The target is the virulence associated protein of Rhodococcus hoagii.

Target sequence: MSEPGSGNVSASKVGEESNFAVRGVVVSALFYQHLEITVSGGETFDGDGGGLSVPGGGALWGTLFTRDLQRLYDETVSFEFNAAGLFVNVNFFDKDGILLGHVESGAVSTAVGIGGGTGRWHIV

Starting minibinder: MELSRRELIEKYLDKIFERYRKRGFGLSKKNQEVLKEIIIEAILESEASDEVEEELKEYYKSQ

Backbone model:
């Protein structure tokens, strides 16, 4: 039997993201950034991007939110990051530009900037 | 009329934010403006500000 109120079911499923602890590193060099994010007990994302940022780097820690961790691992091809000092956001996308997950984190560094690029998850 | 250092940085950031808006996820337009200002000020106050201006001038010349 089909789900009752499928439109309403979509609204209720907005809060069904799972969350996972992450740690990582950002290294930025004005127009270029490298990002490494590891899910606790899971895979590691390595990404290289372009944008504009204060040169530097640091550790980050926070939470990955995703509706489908395995799909995130398998289908991520690109990312965007937004950094405003003590706060960093990273968004992960598939080949069609669909958001697969996002990290909301604090940082130990003066990571300030925005950027985006390509990357993938892999088992370490 | 030459663009100031600040205007060069802002122009480049505007291109990045436009790319973000095309994807449909991200910060609200208001929050994007706040983040843009934070980044501009941080770059302008950094030791890299002269390098930023030089690199952006070269980028826009080559298009």
């Amino acid at each position: 039997m089909s789900e009752p109120g499928s439109g309403n079911v979509s609204a209720s499923k907005v809060g069904e993201e799972s969350n996972f602890a992450v740690r990582g590193v950002v290294v930025s060099a004005l127009f270029y950034q490298h990002l490494e994010i590891t899910v606790s007990g899971g895979e590691t994302f390595d990404g290289d991007g372009g944008g504009l940022s204060v040169p530097g780097g640091g550790a980050l820690w926070g939470t990955l939110f995703t509706r489908d961790l395995q799909r995130l691992y398998d289908e991520t091809v690109s990312f965007e990051f937004n950094a405003a000092g003590l706060f960093v956001n990273v968004n992960f996308f598939d080949k069609d530009g669909i958001l697969l997950g996002h990290v909301e984190s604090g940082a130990v560094s003066t990571a300030v900037g925005i950027g985006g690029g390509t990357g993938r998850w892999h088992i370490v | 009329m030459e663009l100031s250092r600040r205007e060069l940085i802002e122009k480049y950031l505007d291109k990045i934010f436009e790319r973000y808006r095309k994807r449909g996820f991200g910060l609200s337009k208001k929050n994007q403006e706040v983040l843009k200002e934070i980044i501009i000020e941080a770059i302008l106050e950094s030791e890299a500000s002269d390098e930023v201006e030089e690199e952006l001038k070269e980028y826009y010349k080559s298009q």

Every structure and binding outcome described here is a computed prediction, not a measurement.

Problem: What does p.Arg23Phe do in the binder's first helix?

Solution: It ranks worse than the starting design, our first baseline. Arg23 forms a salt bridge with target Glu80, hydrogen-bonds to Ser78 and touches Phe93. Phenylalanine can make neither polar bond, which may explain why no reliable binding arrangement emerges.

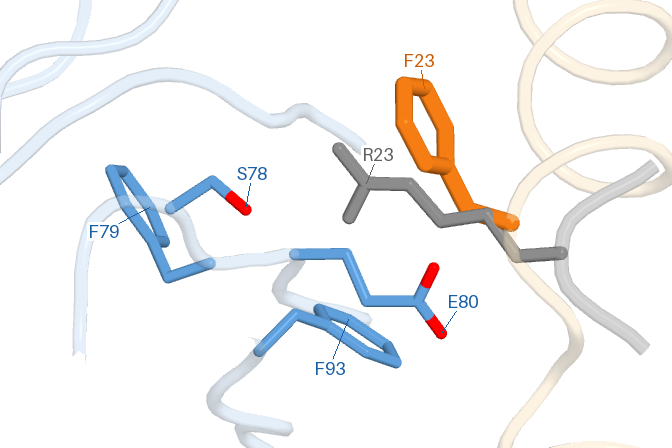
The swap p.Arg23Phe, old side chain gray and new orange, with target Ser78, Glu80 and Phe93 in blue. The close-ups each come from a single predicted structure, whose polar contacts are dashed; the text counts only contacts that most of the models share.

Problem: How does the first helix take two acids, p.Tyr20Asp + p.Arg23Glu?

Solution: The pair is predicted to bind worse. Tyr20 lies against target Glu80 and hydrogen-bonds to the Gly115 backbone. The variant's placement is uncertain; either acid might repel Glu80, which Arg23 attracts.

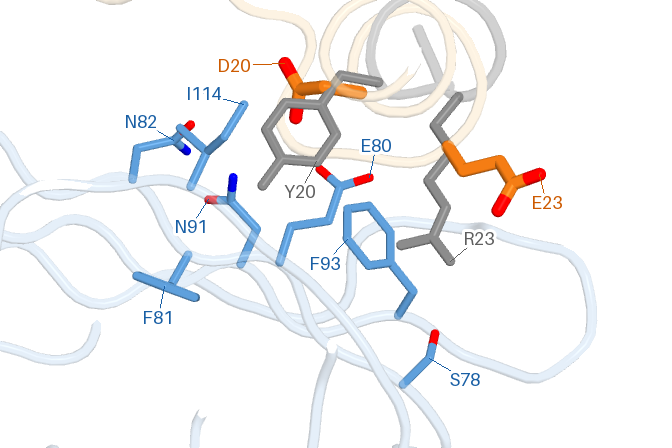
The swaps p.Tyr20Asp + p.Arg23Glu, overlaid on the baseline pose near target Glu80 and Asn82.

Problem: What about p.Ala42Trp in the second helix?

Solution: This ranks worse. Little Ala42 sits against target Val112. Tryptophan may be too bulky there, though the modelled complex is too uncertain to show it.

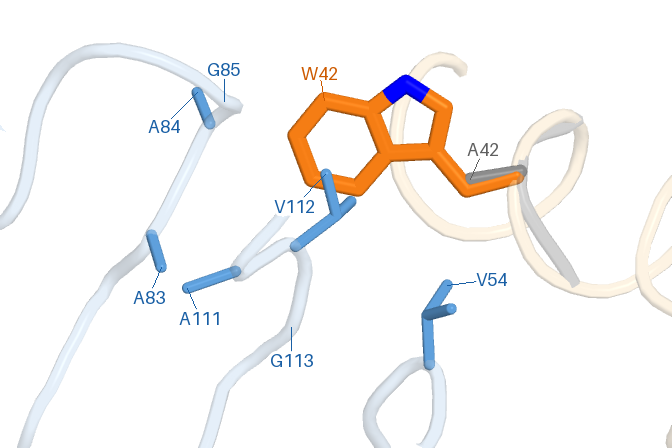
An overlay of p.Ala42Trp beside target Val54 and Val112.

Problem: And next door, p.Ile43Tyr?

Solution: Predicted binding is worse. Ile43 meets the target loop at Leu52, Ser53 and Val54. Tyrosine leaves the docking unresolved, perhaps because its long ring fits this loop poorly.

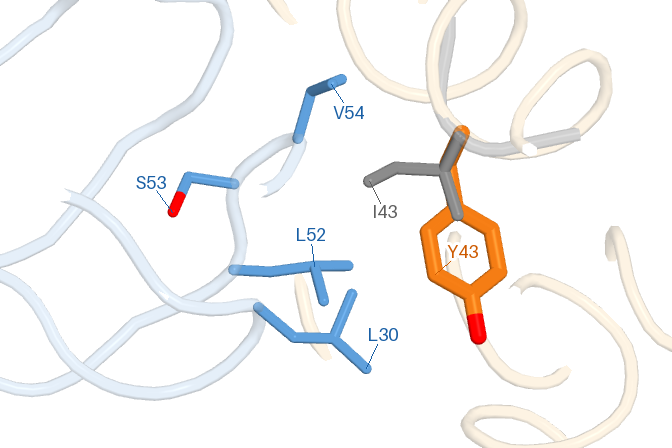
An overlay of p.Ile43Tyr with target Leu52, Ser53 and Val54.

Problem: How does p.Tyr12Leu + p.Ile39Arg fare, across the first two helices?

Solution: It ranks worse. Tyr12 contacts target Phe31 and Leu52, and Ile39 contacts Gly113 and Ile114; their replacements cannot be placed reliably. Losing a ring or burying a charge could each be responsible.

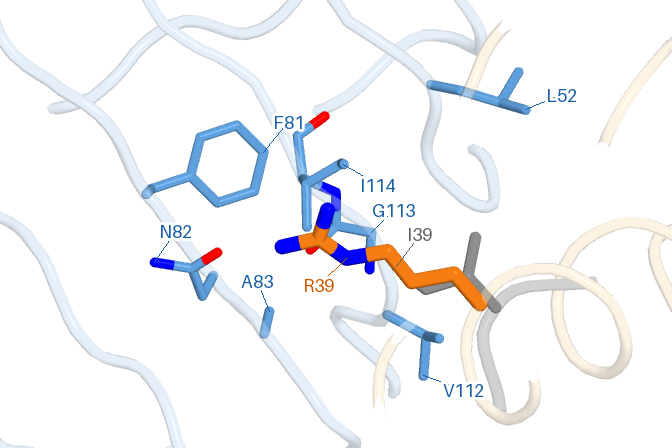
An overlay of p.Ile39Arg near target Gly113 and Ile114.

Problem: What follows from two loop swaps, p.Ser4Thr + p.Leu27Met?

Solution: The design is predicted to bind better and becomes the baseline. Neither original residue touches the target consistently, nor does Thr4, but flexible Met27 reaches target Asn82. That contact may help, although the swaps are never tested separately.

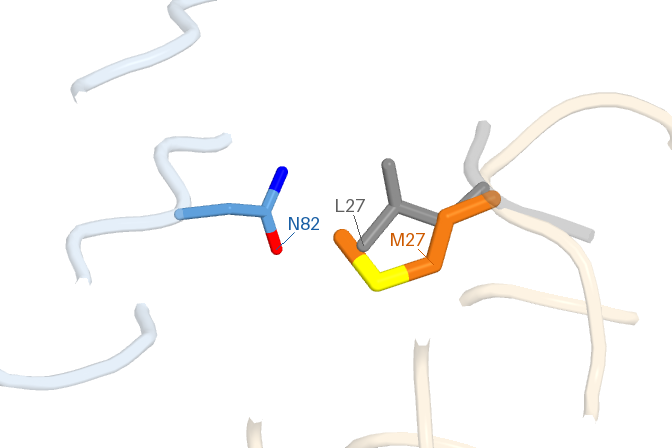
The swap p.Leu27Met beside target Asn82.

Problem: Where does p.Leu13Lys, in the first helix, rank?

Solution: Far worse than the baseline. Leu13 rests on target Leu52, whereas the lysine variant has no dependable placement. A charge probably costs too much to bury in this greasy spot.

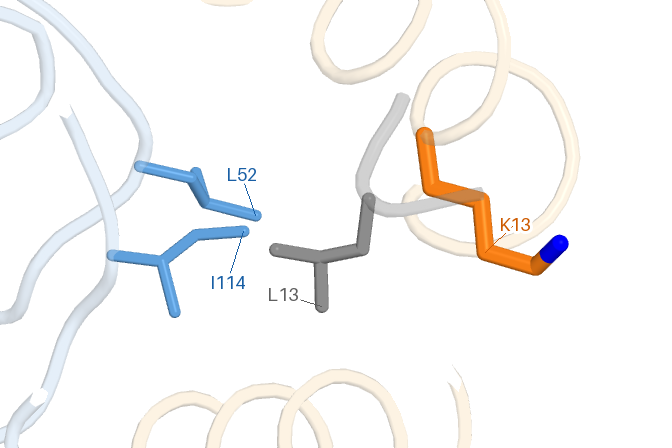
The swap p.Leu13Lys with target Leu52 and Ile114.

Problem: What comes of p.Ala42Met + p.Glu51Thr, in the second and third helices?

Solution: Predicted binding is much worse. Ala42 touches target Val112 and Glu51 touches Leu30, but the new contacts are unclear. Crowding at binder position 42 would match the tryptophan trial, though Thr51 may contribute.

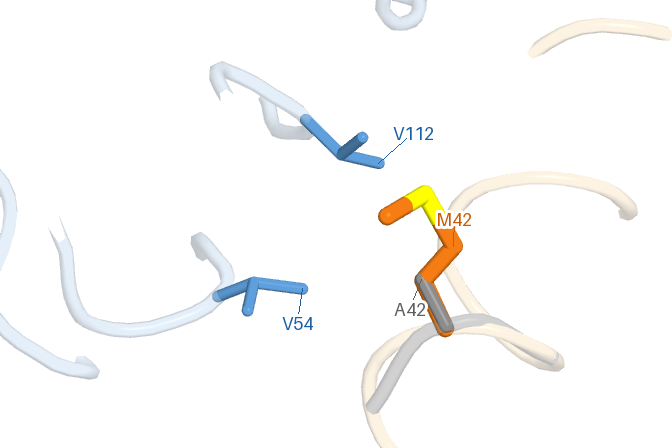
An overlay of p.Ala42Met near target Val54 and Val112.

Problem: In the same two helices, what about p.Leu35Phe + p.Ala48Pro?

Solution: This ranks far worse. Leu35 nestles against target Asn82, Ala84 and Ile114, and Ala48 against Pro55. With no trustworthy model of the variant, a poorly fitting ring and a proline-distorted helix both remain possible.

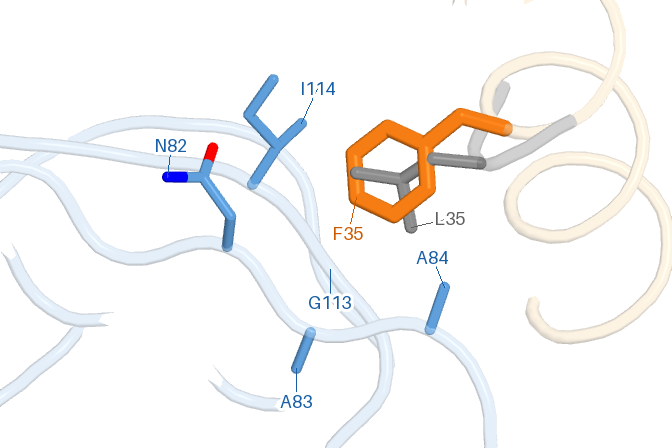
The swap p.Leu35Phe among target Asn82, Ala84 and Ile114.

Problem: How do those helices respond to p.Leu35Tyr + p.Glu55Gln?

Solution: The pair ranks better, and both swaps join the baseline. Tyr35 keeps leucine's contacts with target Asn82, Ala84 and Ile114, while Gln55 stays on Phe31. Elsewhere, binder Tyr20 gains a hydrogen bond to target Asn82 and loses touch with Ile114. Tyrosine's hydroxyl may suit this partly polar patch, or a neutral residue may suit Phe31.

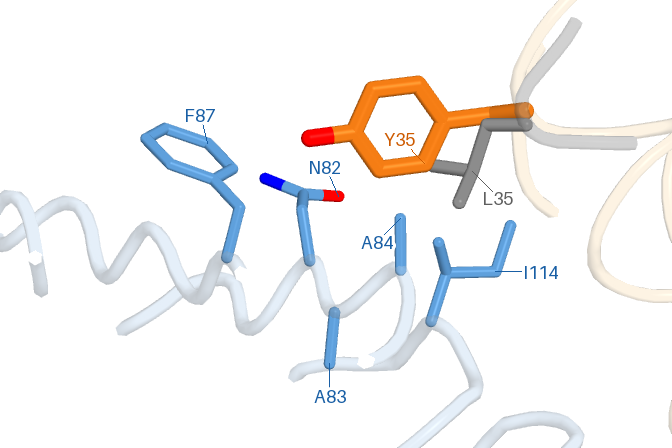
The swap p.Leu35Tyr among target Asn82, Ala84 and Phe87.

Problem: Back in the first helix, what does p.Leu13Gln + p.Ile16Phe do?

Solution: It is predicted to bind far worse. Both original residues contact target Ile114, with Leu13 also on Leu52 and Ile16 on Gly51. The variant docks uncertainly, perhaps because added polarity or bulk disrupts this close packing.

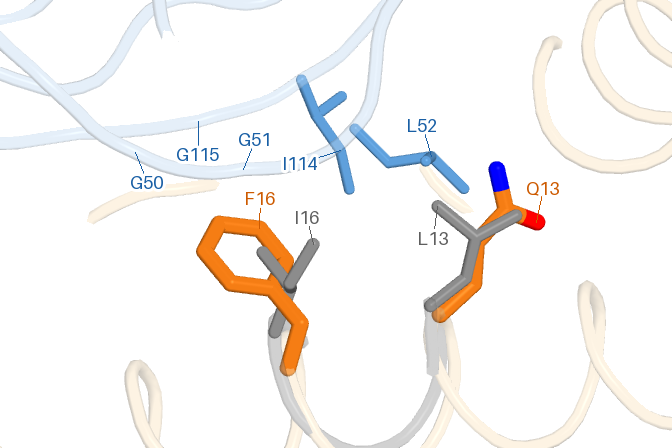
An overlay of p.Leu13Gln + p.Ile16Phe with target Gly51, Leu52 and Ile114.

Problem: How does p.Ala42Met + p.Leu56Ile compare, pairing the second helix with the third?

Solution: It ranks much worse. The baseline sets Ala42 on target Val112 and Leu56 on Phe31; the variant's contacts are unresolved. Enlarging Ala42 again accompanies a setback, suggesting limited room, but Ile56 cannot be excluded.

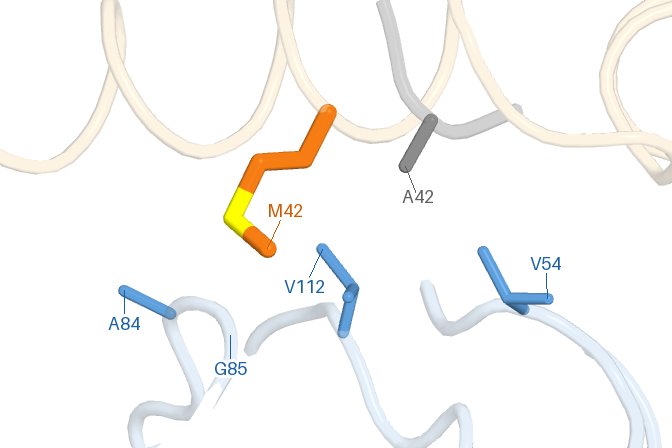
The swap p.Ala42Met near target Val54, Ala84 and Val112.

Problem: What happens with p.Tyr20Arg in the first helix?

Solution: The design is predicted to bind better, making it the baseline. Like tyrosine, Arg20 lies against target Glu80 and hydrogen-bonds to Asn82 and the backbones of Phe81 and Gly115. It adds a salt bridge to Glu80, which plausibly outweighs binder Arg23 losing its contacts with target Ser78 and Phe93.

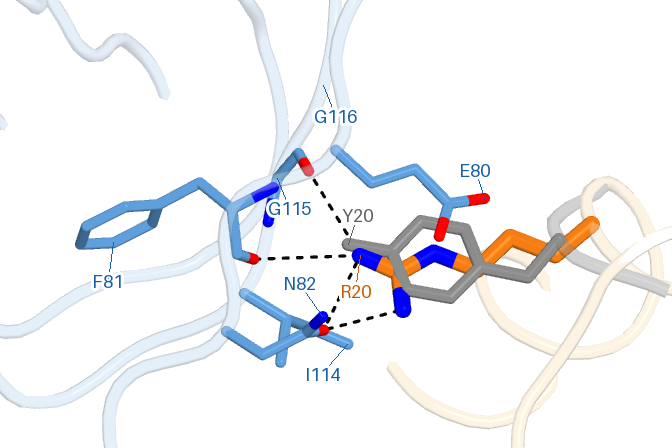
The swap p.Tyr20Arg with target Glu80, Phe81, Asn82 and Gly115.

Problem: And p.Arg20Met at that same position?

Solution: The ranking is far worse. Methionine is also long and flexible, but cannot reproduce arginine's salt bridge to target Glu80 or its hydrogen bonds. No convincing complex emerges, suggesting that the polar tip matters.

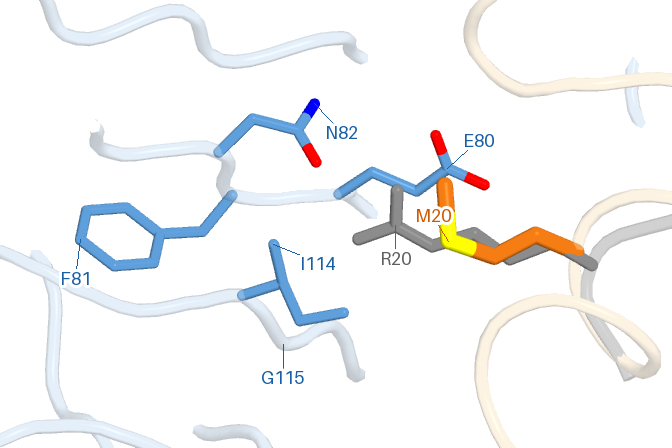
An overlay of p.Arg20Met near target Glu80, Asn82 and Gly115.

Problem: What of p.Phe25Tyr + p.Tyr35Leu, a loop swap with a second-helix reversal?

Solution: Together they rank worse. Tyr25 keeps phenylalanine's contacts with target Asn91, Phe93 and Leu99. Leu35 trades target Ala83 for Ile114, and binder Arg23 regains target Phe93. These shifts do not clearly explain the result.

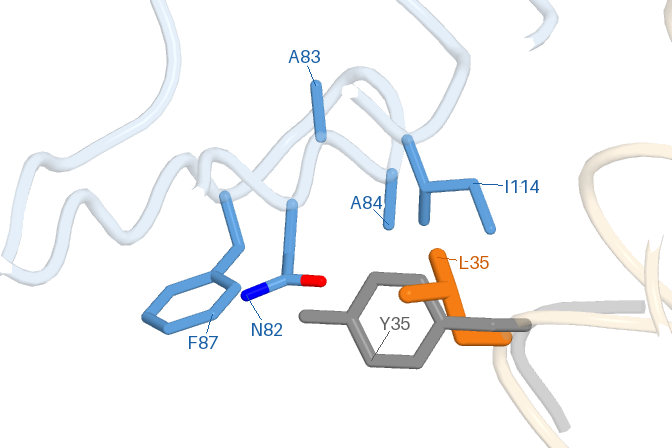
The swap p.Tyr35Leu among target Asn82, Ala83, Ala84 and Ile114.

Problem: How does p.Leu13Phe + p.Tyr35Phe fare in the first two helices?

Solution: It is predicted to bind much worse. Leu13 contacts target Leu52 and Ile114, and Tyr35 covers Asn82, Ala83 and Ala84; neither phenylalanine can be placed with confidence. Crowding at position 13 or the missing hydroxyl at 35 could be responsible.

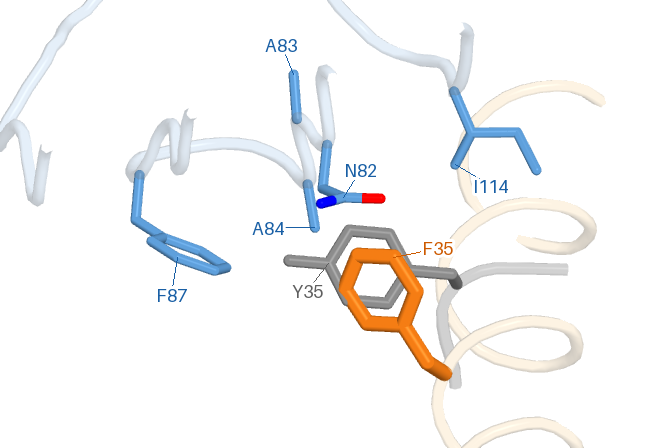
The swap p.Tyr35Phe among target Asn82, Ala83 and Ala84.

The best design carries p.Ser4Thr + p.Tyr20Arg + p.Leu27Met + p.Leu35Tyr + p.Glu55Gln and ranks far better than the start.

Final sequence: MELTRRELIEKYLDKIFERRRKRGFGMSKKNQEVYKEIIIEAILESEASDEVEEQLKEYYKSQ

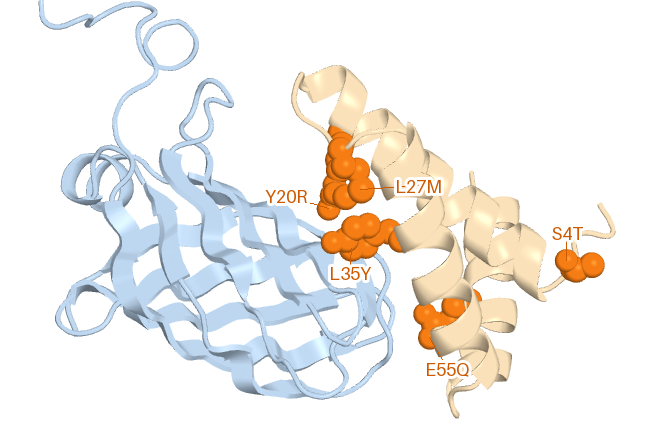
The whole final complex, target pale blue and binder pale orange, with side chains that differ from the start as orange spheres.

What, then, does this target want? The predictions favor a closely fitted hydrophobic core: binder Tyr12, Leu13, Ile16, Phe17, Ile39 and Ile43 around target Leu52 and Ile114, with a small Ala42 against Val112. The binder's third helix covers target Leu30 and Phe31, and its Phe25 rests on target Asn91, Phe93 and Leu99.

Beside that core, they favor a long hydrogen-bond donor at binder position 20, with arginine the best of those tried, pairing with target Glu80. Binder Met27 and Tyr35 cover target Asn82, although each arrives with a second swap and cannot take sole credit.

The predictions argue against lysine at binder position 13, methionine at 20 and, in the starting design, aromatic replacements at 23, 42 or 43. Paired trials also caution, less decisively, against acids facing target Glu80, a charge at binder position 39, methionine at 42 and phenylalanine at 35.